Mutating a minibinder against a TetR-type protein

The target was an HTH TetR-type domain-containing protein from Bacillota, and its sequence may represent a single domain.

Target: MTVKNEIIAKAVELFAKEGYENTGVTRIVTEVGVTKPSLYHHFGSKEGLLSSILEVYGNQFIDIFKDELHYSGDLSYAIDCFVIAYIRFVKRYPMFFRLYKQLYQSPVESDSYRIVKPFYKQLLMRLELFFTEVANHHTNLKTKTTWMSYSLLGLMDTYIIHHMTLGSLKDLEDEKCRQVVKQFLYGVFA

Starting binder: SRYFVNLSDDDWRKFVSRFLDYIRENGRKGTKTPQEFEDALEEMLARLNAGEDLDDVLDDVLA

Here is the predicted structure of the unmutated complex.
């Protein structure tokens, strides 16, 4: 593993556990066993490090939206594929998932919100693209695409965050999450 | 990043609105596949990250 990737992995862990604003560069380099100049060489700043974290993990997360949200005439199948991949990502990178949720709830004037905002915009756009394609085949959904996008993401994330905070991540099962999501969607179509 | 563009909120809204209209029209007509929509999106994001003008990119790619 490269020094750059070691810093990224440790920073994700520390930011998620201790808070982005509360975690200094000194803390990170000490935990990795490198120097501040080495970190600044790779990332330019703490904010540059956060941007690199979003590049490494955020692009993989967006790829799930890109690769799994395809409407081929079977909405239930498309949703199953997406939720399975989403839950798999969360279980593989739980500290990144916790971190990005934390960042989006930062004050709107903060550097952390400014840095995470394009990532969230991309996620929401991808959901809206998907529901717009679904609405081409279900005209009763034509005015609901934005609302469904926010609602789906919020429903899944609330279900997941429950397991991260009050439950256990190892008990998080895609089957139950898929059932909850499909009950929501059936209600919208009804 | 290939996915992250630095646009104002108004420019982002124009971008998304214009691309959603493209999907609605070409999906309704059946003239474009989902892969073609993704290819168009990736081209637009790449050109915007290279510093090209938003209106020019939208007009060229979504013609």
């Amino acid at each position: 593993m490269t020094v750059k990737n070691e810093i990224i992995a440790k920073a994700v862990e520390l930011f998620a556990k201790e808070g982005y604003e509360n975690t200094g560069v000194t803390r990170i380099v000490t935990e990795v066993g490198v120097t501040k100049p080495s970190l600044y060489h790779h990332f330019g700043s703490k904010e540059g490090l956060l941007s690199s974290i979003l590049e490494v993990y955020g692009n993989q997360f967006i790829d799930i939206f890109k690769d799994e949200l395809h409407y081929s005439g079977d909405l239930s199948y498309a949703i199953d594929c997406f939720v399975i991949a989403y839950i798999r990502f969360v279980k593989r990178y739980p500290m990144f998932f916790r971190l990005y949720k934390q960042l989006y709830q930062s004050p709107v004037e903060s550097d952390s919100y400014r840095i995470v905002k394009p990532f969230y915009k991309q996620l929401l756009m991808r959901l809206e693209l998907f529901f717009t394609e679904v609405a081409n085949h279900h005209t009763n959904l034509k005015t609901k695409t934005t609302w469904m996008s926010y609602s789906l993401l919020g429903l899944m994330d609330t279900y997941i965050i429950h397991h991260m905070t009050l439950g256990s991540l190892k008990d998080l099962e895609d089957e139950k999450c898929r059932q909850v999501v499909k009950q929501f969607l059936y209600g919208v179509f009804a | 990043s290939r996915y992250f563009v630095n646009l104002s909120d108004d420019d982002w809204r124009k971008f998304v609105s214009r691309f959603l209209d493209y999907i609605r029209e070409n999906g309704r007509k059946g003239t474009k596949t989902p892969q073609e929509f993704e290819d168009a999106l990736e081209e637009m994001l790449a050109r915007l990250n290279a510093g090209e003008d938003l209106d020019d990119v939208l007009d060229d790619v979504l013609a």

The site was mostly helical, with nonpolar residues such as I62, M125 and L129 set among charged ones, and included a loop at L69 to Y71. The 63-residue binder met it with an N-terminal loop and two helices. All structures and outcomes here were computed, and none was tested experimentally. Each variant was compared with its parent, the best design up to that point.

Once Y3S was introduced, the binder was predicted to bind more weakly. In the N-terminal loop, Y3 had lain against target N59, I62, D63 and Q122 and hydrogen-bonded to D63. Serine bonded to N59 but lost D63, probably lacking the reach to replace the ring.

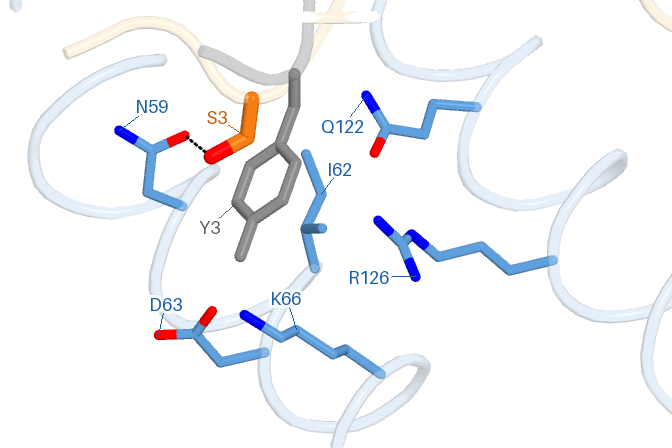
Y3S near target N59, I62, D63 and Q122, with the old side chain gray, the new one orange and target residues blue. Throughout, dashed lines are the polar contacts of just the one model drawn; the text counts only contacts that most of the models share.

Engineered into the parent, E38R tightened predicted binding. On helix 2, E38 had touched target K66 and formed a salt bridge with R126. Arginine instead rested against H70 in the target's loop, while binder E42 settled against K66, apparently a worthwhile exchange. E38R was carried forward.

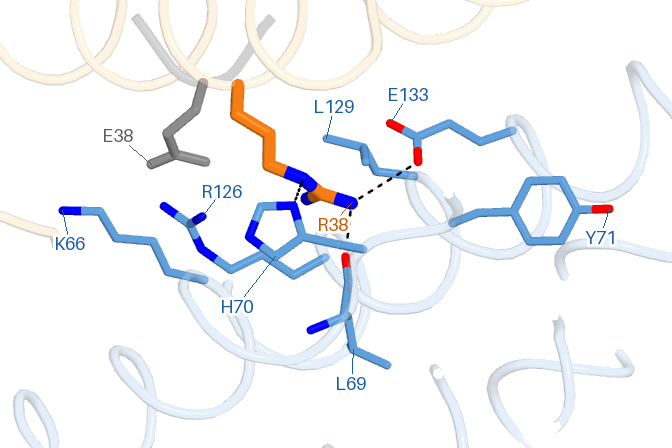
E38R with target K66, H70, R126 and E133.

P34E with L45N left predicted affinity far lower. Both helix 2 residues had only grazed the target, P34 at Y71 and E133, and L45 at Q122 and R126. The variant had no reliable pose, so contacts could not explain the loss or assign it to either mutation.

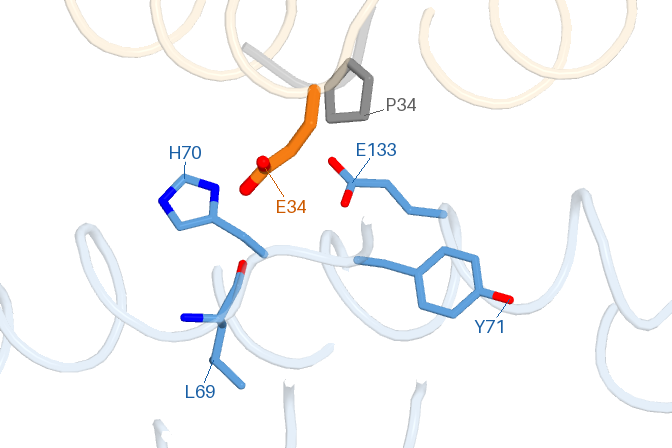
P34E laid onto the earlier design's pose, near target Y71 and E133.

With Y3K, predicted binding held about level. Lysine gave up the tyrosine's contacts for a salt bridge to target E55, and binder R2 engaged N59. These new interactions may have offset the loss in a way serine's could not. The parent kept Y3.

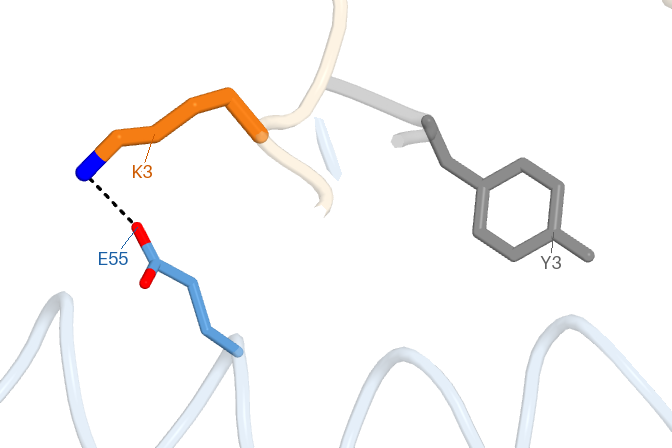
Y3K and target E55, with the old binder laid onto the new pose.

Once F19V was introduced, the binder became tighter in the prediction. This helix 1 position touched target L129 both before and after, so the contacts did not explain the gain. F19V joined E38R in the parent.

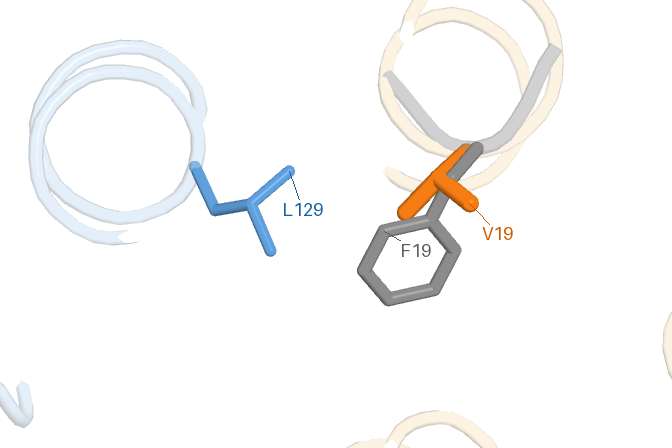
F19V beside target L129.

Engineered together, V19F and E42D greatly loosened predicted binding. The restored F19 still met target L129, and D42 on helix 2 formed salt bridges with K66 and R126 but lacked glutamate's packing against K66. Binder S1, L20 and I23 also lost contacts. Undoing the previous gain probably cost something, and the shorter acid may have added to it.

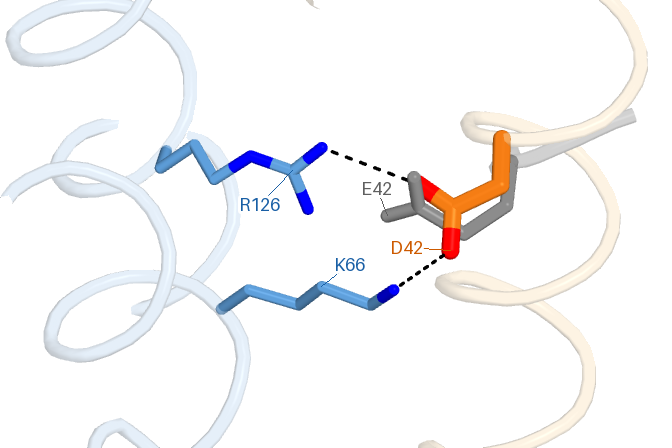
E42D with target K66 and R126.

E42D with M44A left predicted affinity far lower. Position 44 on helix 2 had no steady target contact as either residue. D42 again paired with both target charges, yet binder R38 lost H70 and L41 lost M125. The mutation shared with the previous variant was the natural suspect, perhaps because a shorter acid must draw its helix out of place to reach, but it was never tested alone.

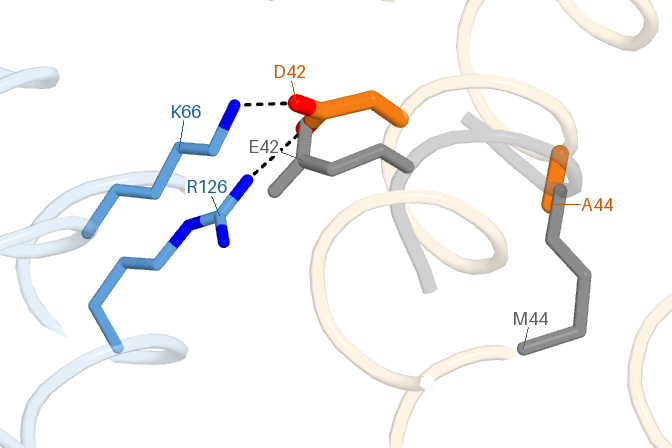
E42D and M44A, with target K66 and R126.

For V19F combined with I23V, predicted binding improved. F19 stayed on target L129. On helix 1, V23 kept isoleucine's contacts with L129 and T132 and its backbone hydrogen bond to N136, but released E133, which formed a salt bridge with binder R38. This design differed from the earlier E38R parent only by I23V, so the smaller side chain could be credited with the gain over that design, possibly by making room near E133. The new parent carried E38R and I23V, with F19 restored.

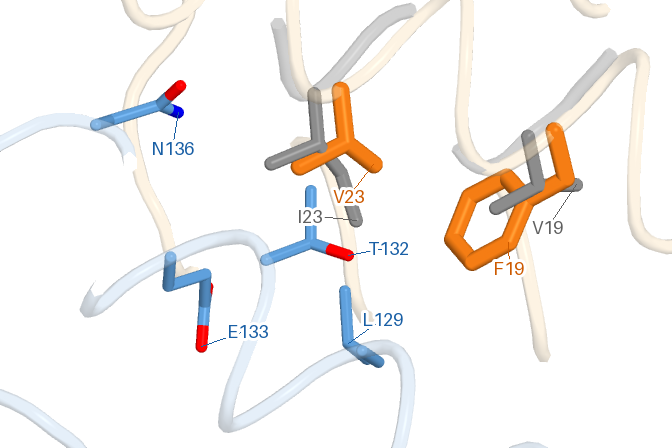
I23V and V19F with target L129, T132, E133 and N136.

Once E42R was introduced, the binder was predicted to be far weaker. E42 had lain against target K66 and paired with R126. No dependable pose emerged for arginine, whose positive charge would plausibly be repelled by both.

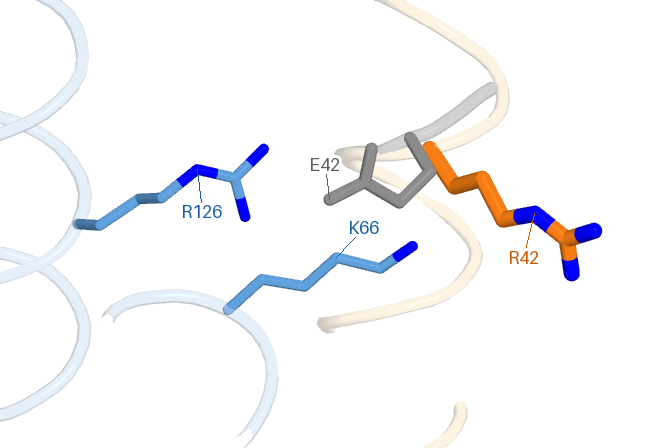
E42R laid onto the earlier design's pose, near target K66 and R126.

Engineered into the parent, W12Y loosened predicted binding. On helix 1, W12 had covered target K121 and M125. Tyrosine stayed on K121 and hydrogen-bonded to its backbone but no longer reached M125, and binder L20 lost L129. The added bond apparently did not repay the lost nonpolar contact.

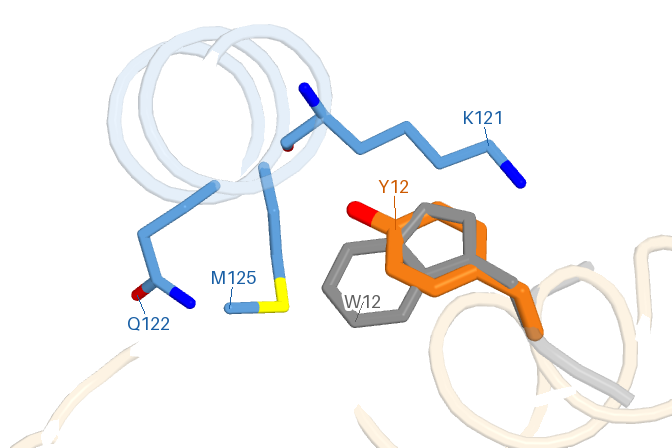
W12Y with target K121, Q122 and M125.

W12S left predicted affinity lower. Serine touched and hydrogen-bonded to target K121, but M125 was again given up and binder L20 again left L129. Two very different side chains thus suggested that tryptophan's value lay in being broad enough to span K121 and M125.

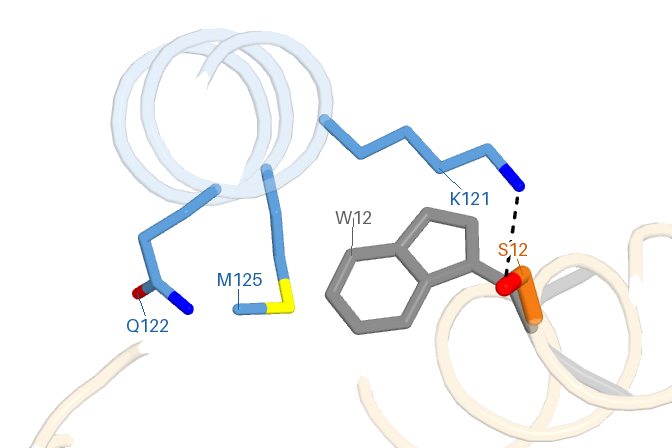
W12S with target K121, Q122 and M125.

For F4I together with G27Y, predicted binding worsened sharply. In the binder's loop, F4 had contacted target L54, I62, P118 and F119, and isoleucine kept only P118 and F119. On helix 1, G27 had barely reached N136, whereas tyrosine pressed against N136 and H137 and hydrogen-bonded to H137. Binder V23 lost its backbone bond to N136. The bulky ring may have displaced this end of the helix, though the two effects could not be separated.

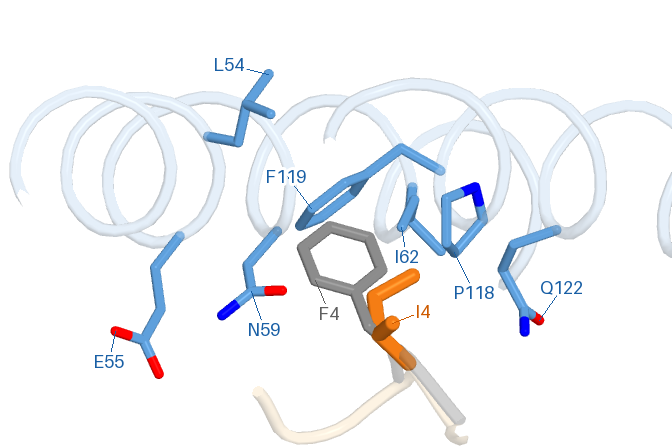
F4I with target L54, I62, P118 and F119.

Once V23H was introduced, the binder became far weaker in the prediction. Histidine touched target T132 and E133 but lost valine's contact with L129 and the backbone bond to N136. A larger, polar ring seemed ill suited to a spot that had favored valine over isoleucine.

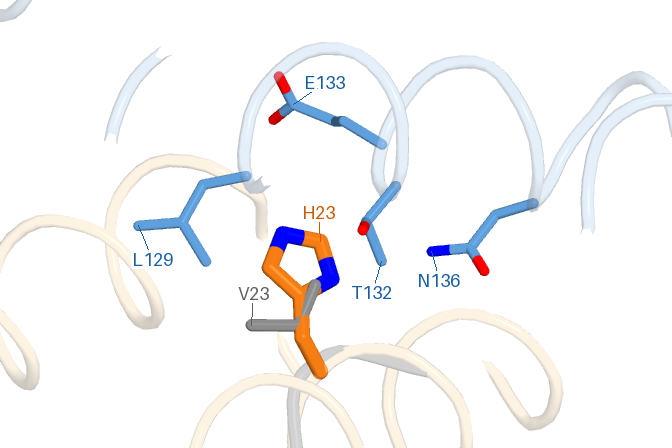
V23H with target L129, T132, E133 and N136.

Engineered into the parent, F4Y roughly preserved predicted binding. Tyrosine retained only target P118 of the phenylalanine's partners. Binder Y3 lost its packing on K66 and Q122, while W12 gained Q122. The contacts of F4 therefore seemed less important than they looked. The parent was unchanged.

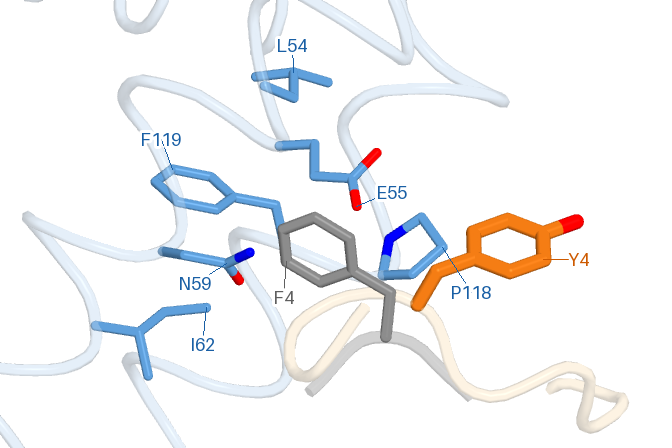
F4Y with target L54, I62, P118 and F119.

E42F left predicted affinity far lower, and no trustworthy pose was found. Phenylalanine could not replace the salt bridge to target R126 or complement K66. Together with the arginine and aspartate variants, this suggested that both the charge and the length of glutamate mattered.

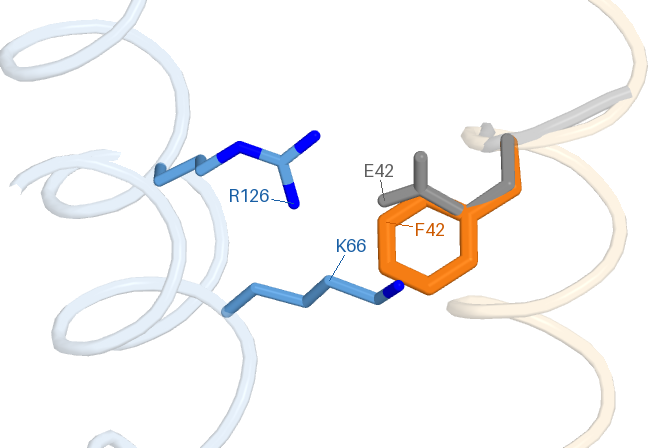
E42F laid onto the earlier design's pose, near target K66 and R126.

For W12E with R24L, both on helix 1, predicted binding worsened greatly. E12 touched target K121 but not M125, and binder D9 lost its salt bridge to K121, perhaps through competition between the acids. L24 kept arginine's contact with T132 and added K142. The result fitted the other tryptophan replacements, although a cost from R24L could not be excluded.

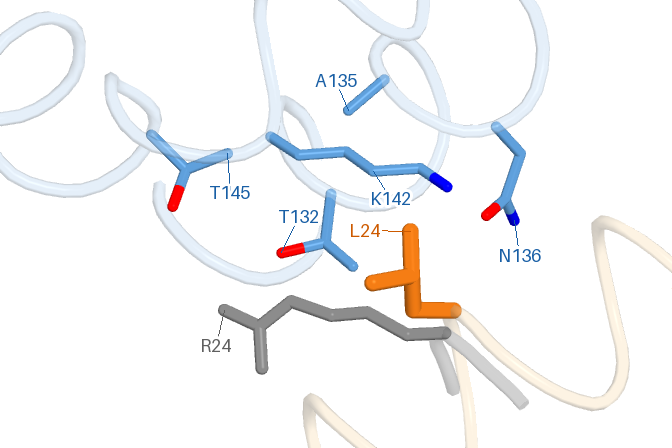
R24L with target T132, N136 and K142.

Once F4N and L45T were introduced, predicted binding was about the same. N4 only brushed target P118, and T45, like leucine, made little contact. Binder Y3 and L41 gained R126, while Y3 lost K66 and L20 lost L129. Unless the changes compensated for each other, the ring at position 4 was dispensable, casting more suspicion on G27Y in the earlier pair. Neither mutation was kept.

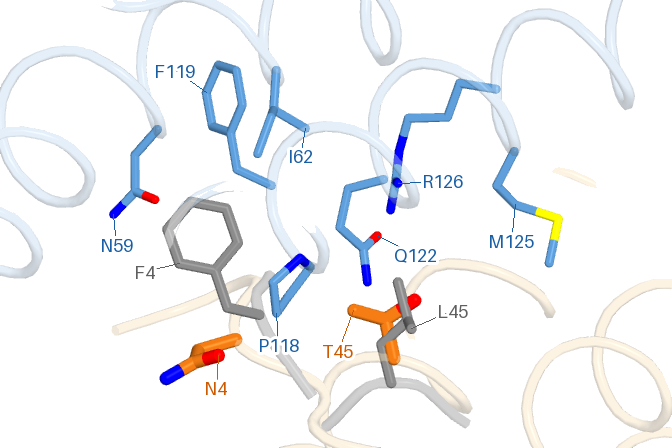
F4N and L45T with target I62, P118, F119, Q122 and R126.

The best design overall carried I23V and E38R. It had a confidently modelled interface and was predicted to bind far better than the start.

Final binder: SRYFVNLSDDDWRKFVSRFLDYVRENGRKGTKTPQEFRDALEEMLARLNAGEDLDDVLDDVLA

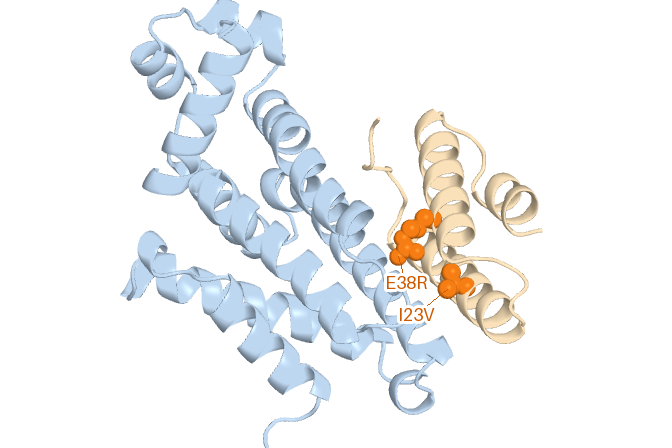
The final complex, with the target pale blue, the binder pale orange and side chains differing from the start as orange spheres.

For this target, the predictions favored a nonpolar helix face along M125 and L129, with tryptophan at binder position 12 spanning K121 and M125, and V16, F19, L20 and L41 alongside. At position 23 they favored a small nonpolar valine, with its backbone bonded to target N136. Charges framed this patch: binder D9 near K117 and K121, glutamate at 42 between K66 and R126, and arginine at 38 reaching H70 and E133. The N-terminal loop was more forgiving, accepting tyrosine or lysine at position 3 and tyrosine in place of F4. The predictions argued against serine at 3, smaller residues at 12, histidine at 23, and a basic or aromatic residue at 42. Aspartate at 42 and tyrosine at 27 also looked best avoided, though each appeared only alongside another mutation.